# Minibinder mutations against a Chitinophaga HxlR-family regulator

The target was an HxlR-family DNA-binding transcriptional regulator from Chitinophaga.

Target sequence, possibly a single domain of the protein: MYVKKLPESLEYGVNMTIKVLGGKWKACLLDSIHSGIRRPSDLHRSIPEAPARVLNQQLKVLEELHIIYKKIYPEVPPKVEYYLTEWGTSLLPVIMQMESWGNNYFEKSTENSLLRK

Starting minibinder: MEIKKYTPKEITAMLEAGIAARSIERLETALAYVDVLLVTIENPDEDEMDRVLAAEHRANDRLEELRREAAAQ

The predicted pose of the binder on its target:
């Protein structure tokens, strides 16, 4: 069976974006950090339906990809906060477009019973 | 300066002690070390992590309660 391929340049860019944002919670995490939720425990509490191990792993991947960074303040007791990098901030419009497209798709699919009956 | 790292069991105990003592300072200290744990722990046991975060939720609720009581005075 022959399957058509996307153009190589689009396949590269889309695949890189998916590598960064892939996973169920990464977009939520970036939005939360942008809105001011910066402590690791506050992030976990803001997404209670997510398993803690999964959130930790996704935060680790985002940090390894230089999308977020953490600050550890040397006070006693210490304070730990996550922040968006410039790359992380630049993803916010992309996430907003994904949300807009998805909401419109869901609404039209509900009308046509494409996603649910 | 090195930041002290506590085990999940030690952090759970610190959280419970702060809850029992109704101490804003103890709760704030324990909660800060939950954050250190979350960014340093590798391959945590899922049940152990759940216990830490359940204690964290109770500690945070107690801290909010204590802060409201202090603000109302």
């Amino acid at each position: 069976m022959y399957v058509k391929k996307l153009p190589e340049s689009l396949e590269y860019g889309v695949n890189m974006t998916i590598k960064v944002l892939g996973g169920k919670w990464k977009a939520c995490l970036l939005d939360s950090i942008h809105s001011g939720i910066r402590r690791p425990s506050d992030l976990h509490r803001s997404i209670p339906e997510a398993p803690a191990r999964v959130l930790n792993q996704q935060l680790k991947v985002l940090e390894e990809l230089h999308i977020i960074y953490k600050k550890i303040y040397p006070e006693v007791p210490p304070k730990v906060e996550y922040y968006l990098t410039e790359w992380g901030t630049s993803l916010l419009p992309v996430i907003m477009q994904m949300e807009s497209w998805g909401n419109n798709y869901f609404e039209k699919s509900t009308e046509n019973s494409l996603l649910r009956k | 300066m090195e930041i002290k790292k506590y085990t999940p069991k030690e952090i759970t105990a610190m959280l419970e002690a702060g809850i029992a003592a109704r101490s804003i300072e103890r709760l704030e200290t324990a909660l800060a070390y939950v954050d250190v744990l979350l960014v340093t722990i590798e391959n945590p046991d899922e049940d152990e992590m759940d216990r830490v975060l359940a204690a964290e939720h109770r500690a945070n609720d107690r801290l909010e309660e204590l802060r409201r009581e202090a603000a109302a005075q």

All structures and effects on binding here came from computation rather than measurement, and are best taken as plausible guesses.

## Binder helix 2 and the target's loops

The first mutant changed Asp35 to Tyr in helix 2 of the starting binder. The aspartate had formed a salt bridge with the target's Arg39, hydrogen-bonded to the side chain and backbone of Ser41, and rested against Pro40 and Val80. The predicted verdict was strongly destabilizing for binding. The mutant could not be placed reliably on the target, so there were no new contacts to explain the loss. The starting design remained the template, the best design so far and the base for the next mutant.

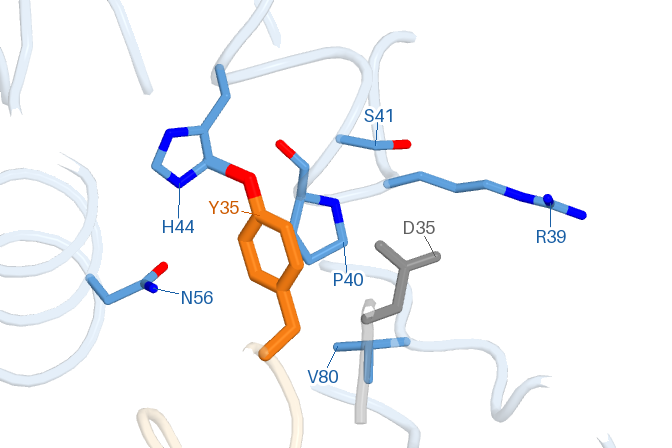
Asp35 to Tyr, with the old side chain in gray, the new one in orange, and target residues Arg39, Pro40, Ser41, His44, Asn56 and Val80 in blue. Dashes in these pictures mark polar contacts in a single prediction; only those that persist from model to model count as bonds in the text.

Tyr33 to Asn and Val39 to Trp came together in helix 2. Tyr33 had touched the target's Pro78, while Val39 sat among the target's Pro40, Lys70, Val80 and Tyr82. In modelled binding, this mutant fell far short of the template. Asn33 met target Pro77 instead, and Trp39 gained target Ile72 but gave up Pro40 and Tyr82. An indole may have been too large for the valine's site, although losing the ring at position 33 could also have mattered.

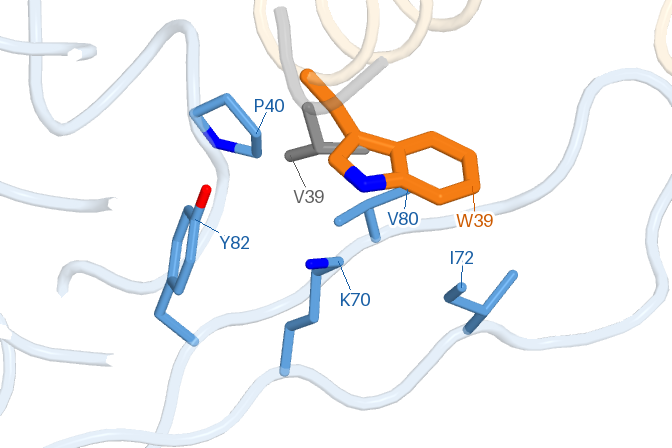
Val39 to Trp, with target residues Pro40, Lys70, Ile72, Val80 and Tyr82.

Asp35 to Trp again removed the binder carboxylate that engaged the target's Arg39 and Ser41. The change left predicted affinity about the same and was not kept. The binder shifted, laying the indole against target Pro40, Ser41, His44, Ala52 and Asn56, and binder Asp50 formed a salt bridge with target Arg53. These contacts probably compensated for the lost ones. Neither bulk nor loss of charge alone could therefore explain the tyrosine result.

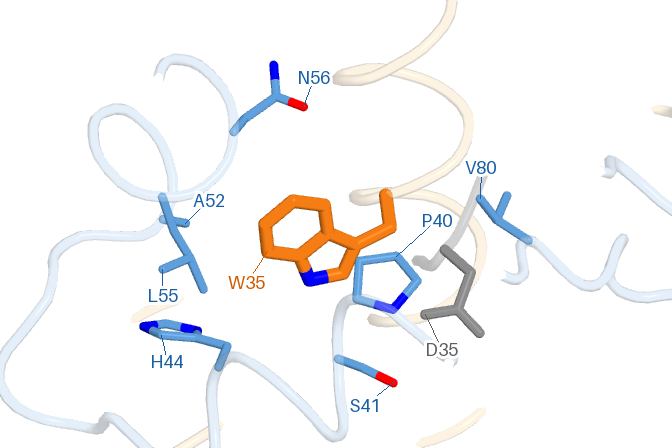
Asp35 to Trp, with target residues Pro40, Ser41, His44, Ala52, Leu55, Asn56 and Val80.

Ala32 to Gly removed a helix 2 methyl group that had rested on the target's Pro77. With glycine in place, predicted binding rose, and this mutant became the template. Gly32 only grazed target Arg39, Pro77 and Pro78. Elsewhere, binder Met1 reached target Pro74, and binder Met49 reached target Ala52 and Arg53. Glycine usually costs helix stability, but here the extra room may have let the binder settle better against the proline-rich loop.

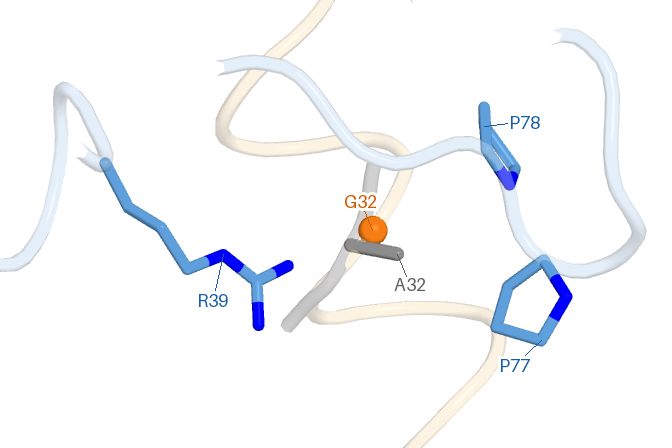
Ala32 to Gly, with target residues Arg39, Pro77 and Pro78.

## The target's helical face

Leu53 to Tyr replaced a helix 3 side chain that lay against the target's His44. The change was predicted to stabilize binding and was carried forward. Tyr53 packed against target Ala52 and Arg53 and hydrogen-bonded to Asn56, while the backbone of binder Leu38 switched its hydrogen bond from target Asn56 to Lys60. Tyrosine probably suited this partly polar patch by offering both a broad ring and a hydroxyl.

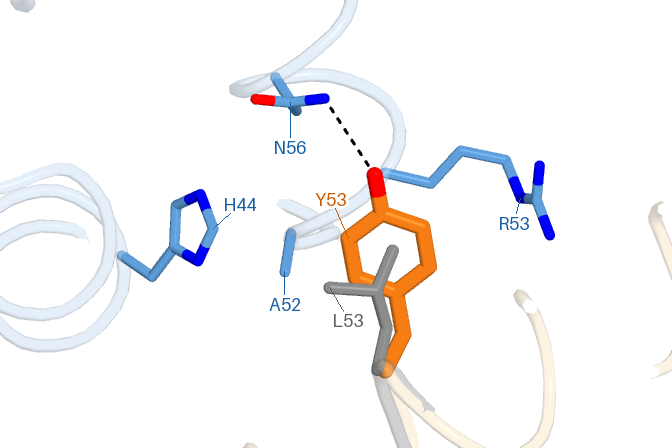
Leu53 to Tyr, with the old binder overlaid on the new pose beside target residues His44, Ala52, Arg53 and Asn56.

The next mutant combined Leu38 to Tyr in helix 2 with Asn60 to Leu in helix 3. Besides its backbone bond, Leu38 had touched the target's Asn56, and Asn60 had lain against and hydrogen-bonded to the target's Arg45. The pair outperformed the template in predicted binding, and both mutations were kept. Tyr38 spanned target His44 and Asn56, while Leu60 stayed against target Arg45 without the hydrogen bond. Wider coverage by the ring or nonpolar packing along the arginine could have helped, but neither mutation was tested alone.

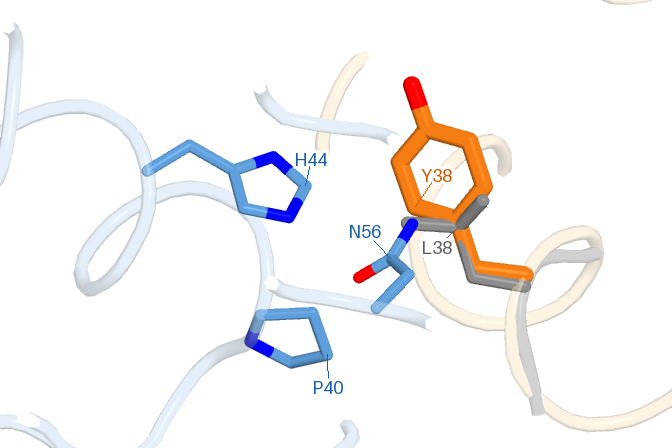
Leu38 to Tyr, with target residues Pro40, His44 and Asn56.

## The target's proline-rich loop and Arg45

Ile3 to Leu, in the binder's N-terminal loop, was paired with Tyr33 to Leu. Ile3 had touched the target's Ile72, Pro74 and Pro78, and Tyr33 had covered the target's Pro77 and Pro78. Together the changes sharply decreased predicted affinity. The pose shifted, with Leu3 losing target Pro74 and Leu33 losing target Pro78. Both replacements were hydrophobic, so this surface seemed to need particular shapes as well as nonpolar character.

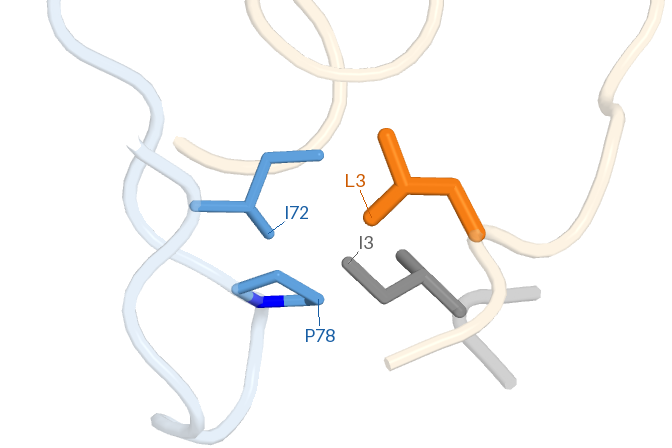
Ile3 to Leu, with the old binder overlaid on the new pose beside target residues Ile72 and Pro78.

Arg67 to Glu and Ala71 to Arg altered the end of helix 3, where neither old residue had a lasting contact with the target. With both in place, computed binding stayed level, and the template was unchanged. Glu67 formed a salt bridge with target Arg45, while Arg71 found no regular partner. A salt bridge at the rim may have gained little because water competes for both charges.

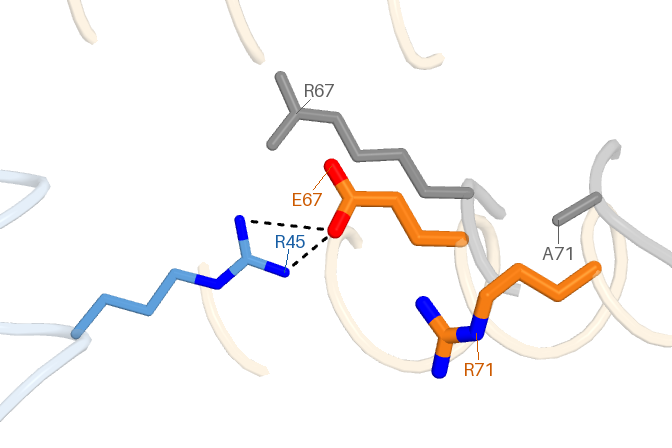
Arg67 to Glu and Ala71 to Arg, with target residue Arg45.

Tyr33 to Trp enlarged the binder ring that lay on the target's Pro77 and Pro78. The modelled effect was destabilizing for binding. Trp33 still touched both prolines, but binder Ile3 lost its contact with target Pro74. The larger ring may have disturbed how the binder's N-terminus met the same loop.

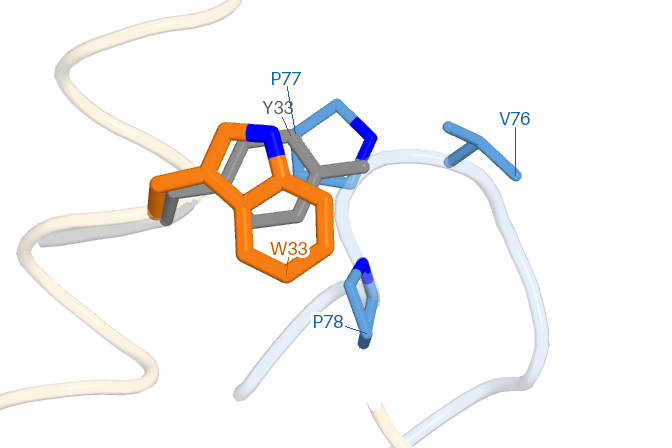
Tyr33 to Trp, with target residues Val76, Pro77 and Pro78.

Glu64 to Trp changed a helix 3 residue that had only brushed the target's Arg45. The mutant's predicted binding paralleled that of the template, so it was set aside. Trp64 lay against the arginine, but binder Arg68 also came close to that positive charge. Repulsion may have cancelled any benefit from the added packing.

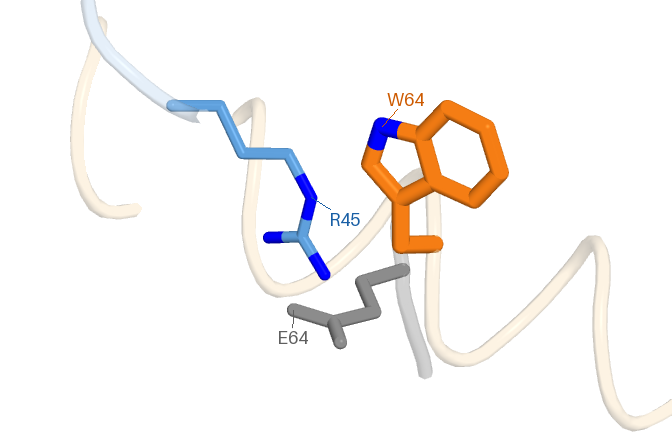
Glu64 to Trp, with target residue Arg45.

## The binding faces of helices 2 and 3

Tyr53 to Ile removed the binder ring that lay on the target's Ala52 and Arg53, along with the hydrogen bond to Asn56. This change greatly reduced expected affinity. Ile53 scarcely reached target Ala52, and binder Glu56 lost its hold on target His44. Since leucine had also fared worse than tyrosine here, aliphatic side chains probably lacked the reach and polar tip that suited the site.

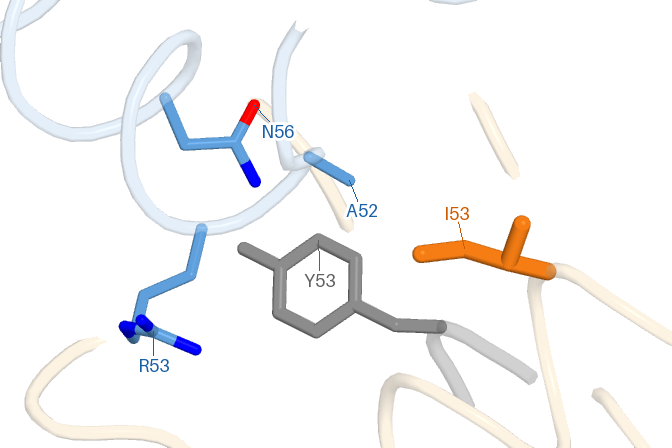
Tyr53 to Ile, with target residues Ala52, Arg53 and Asn56.

Val39 to Phe put a ring where the binder's valine met Lys70 and Val80 on the target's strands. With phenylalanine there, predicted binding fell steeply. Phe39 retained only the contact with target Lys70. Together with the earlier mutant carrying Trp39, this suggested a site with little room for an aromatic side chain.

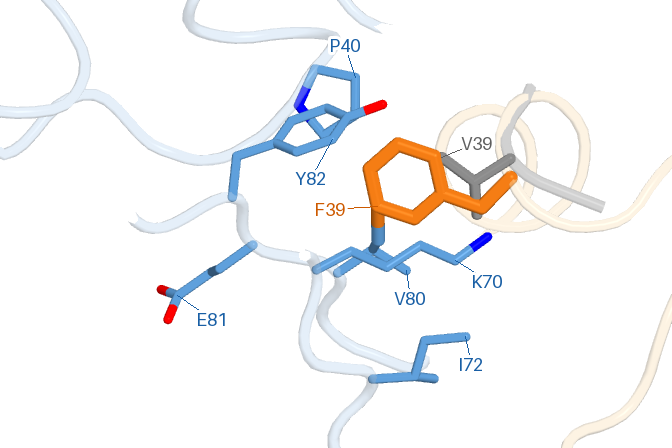
Val39 to Phe, with target residues Pro40, Lys70, Ile72, Val80, Glu81 and Tyr82.

Thr29 to Ile changed a helix 2 residue that leaned on the target's Pro77. The computed verdict was neutral for binding, and threonine stayed. Ile29 made the same contact, so either beta-branched side chain apparently sufficed, with or without a hydroxyl.

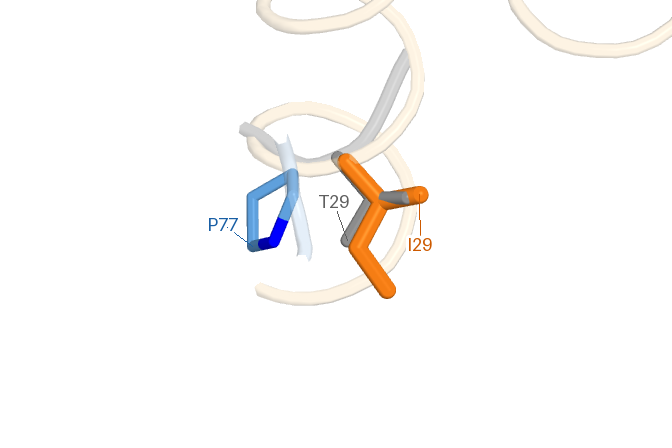
Thr29 to Ile, with target residue Pro77.

Val36 to Tyr in helix 2 came with Leu60 to Gln in helix 3. The old residues had touched the target's Pro78 and Arg45, respectively. This mutant roughly matched the template in predicted binding and was not adopted. Tyr36 spread over target Ile72, Pro78 and Val80, while binder Ile3 lost contact with that isoleucine. Gln60 stayed on target Arg45 and hydrogen-bonded to the backbone of target Ser41. The tyrosine may merely have taken over surface already covered, although opposing effects of the two mutations were also possible.

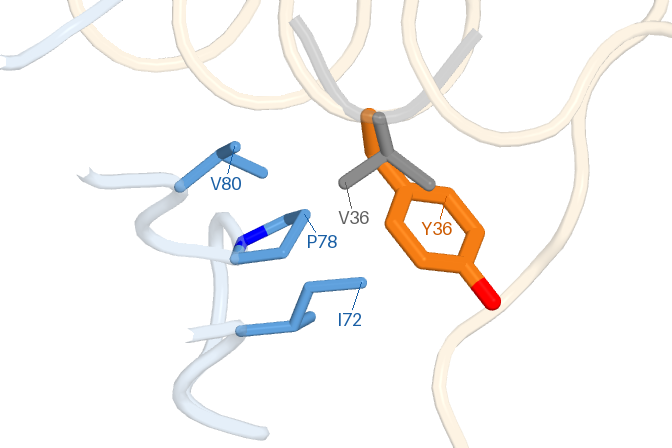
Val36 to Tyr, with target residues Ile72, Pro78 and Val80.

Ile3 to Ser and Tyr38 to Ala shortened two binder side chains. The first had met the target's Ile72, Pro74 and Pro78, and the second its His44 and Asn56. The changes lowered modelled affinity by a wide margin. Ser3 held no consistent contact, and Ala38 only skimmed target Pro40 and Asn56. Lost packing was the likely cause, though the share of each site could not be separated.

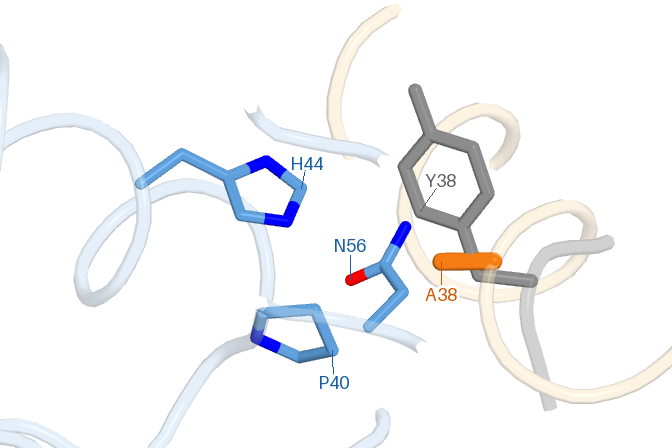
Tyr38 to Ala, with target residues Pro40, His44 and Asn56.

Met49 to Trp replaced a helix 3 residue that, in this template, made only light contact with the target's Arg53. With tryptophan in place, predicted binding dropped sharply. Trp49 lay against target Ala52, Arg53 and Asn56, but binder Tyr53 lost its packing on that arginine and its hydrogen bond to the asparagine. Binder Tyr38 also came away from target Asn56. The indole seemed to compete for a patch that the tyrosines had served better.

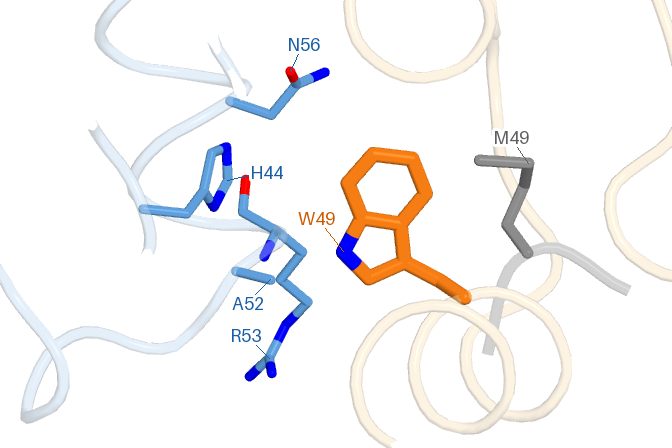
Met49 to Trp, with target residues His44, Ala52, Arg53 and Asn56.

Leu31 to Phe enlarged a helix 2 side chain that just reached the target's Ser41. The mutation was predicted to be neutral for binding and was not retained. Phe31 met the serine more fully, and binder Asp35 regained its salt bridge with target Arg39. A small polar residue probably offered the ring little nonpolar surface to bury.

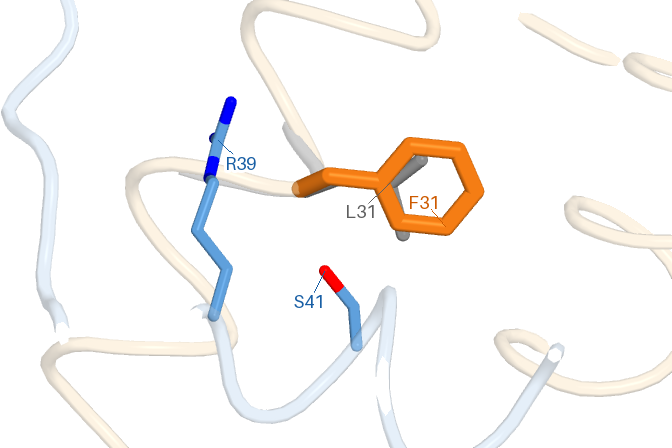
Leu31 to Phe, with target residues Arg39 and Ser41.

Glu56 to Met replaced a helix 3 glutamate that both rested on and hydrogen-bonded to the target's His44. In predicted binding, the mutant underperformed the template by a large margin. Met56 hardly met the histidine, and binder Tyr53 lost its hydrogen bond to target Asn56. Methionine has similar length but is a poor hydrogen-bond acceptor, so the carboxylate had probably helped hold this part of helix 3 in position.

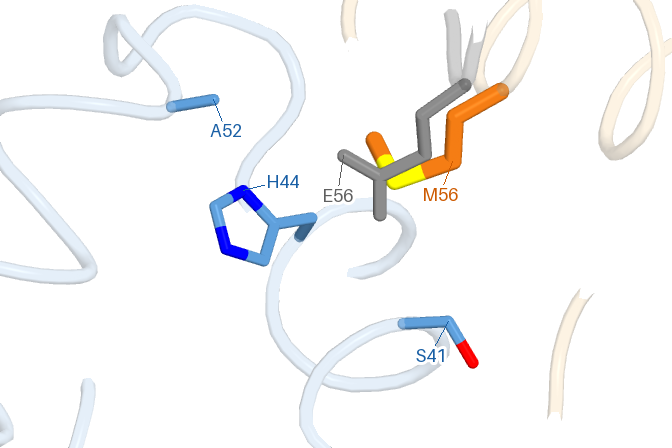
Glu56 to Met, with target residues Ser41, His44 and Ala52.

## The interface as a whole

The best design carried Ala32 to Gly, Leu38 to Tyr, Leu53 to Tyr and Asn60 to Leu. It was predicted to bind far better than the starting design, and its interface was modelled with confidence.

Final sequence: MEIKKYTPKEITAMLEAGIAARSIERLETALGYVDVLYVTIENPDEDEMDRVYAAEHRALDRLEELRREAAAQ

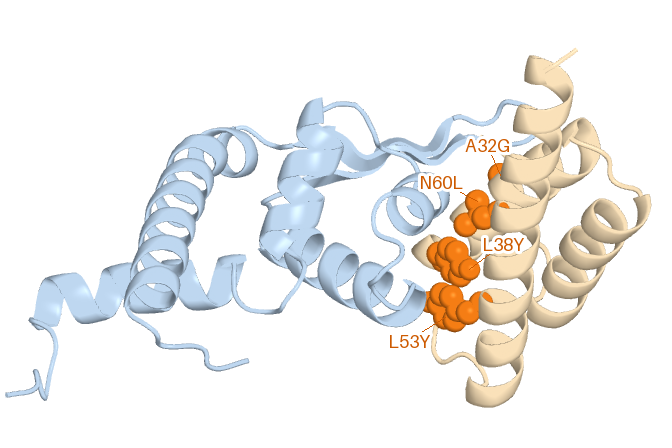
The final complex, with the target in pale blue, the binder in pale orange, and side chains that differ from the start as orange spheres.

On the target's helical face, the predictions favored binder side chains that combined packing with hydrogen bonding: Tyr53 against target Ala52, Arg53 and Asn56, and Glu56 against target His44. Binder Tyr38, over target His44 and Asn56, and binder Leu60, along target Arg45, were favored as a pair. Binder Asp35 supplied hydrogen bonds to target Ser41, although tryptophan was tolerated there in a shifted pose. The aspartate's salt bridge with target Arg39 was a poor guide, being absent from the best design and present in several weaker ones.

Against the target's proline-rich loop and strands, the predictions favored closely fitted, largely nonpolar packing from binder Ile3, Tyr33 and a compact Val39, with glycine leaving room at position 32. The mutations tried at binder positions 29, 31, 64, 67 and 71 made little difference.

The predictions argued against tyrosine at binder position 35, aromatic bulk at 39, tryptophan at 33 or 49, nonpolar replacements for Tyr53 or Glu56, and trimming positions 3 and 38 together. Above all, they did not reward a larger side chain whose new contacts came at the expense of a well-placed neighbor.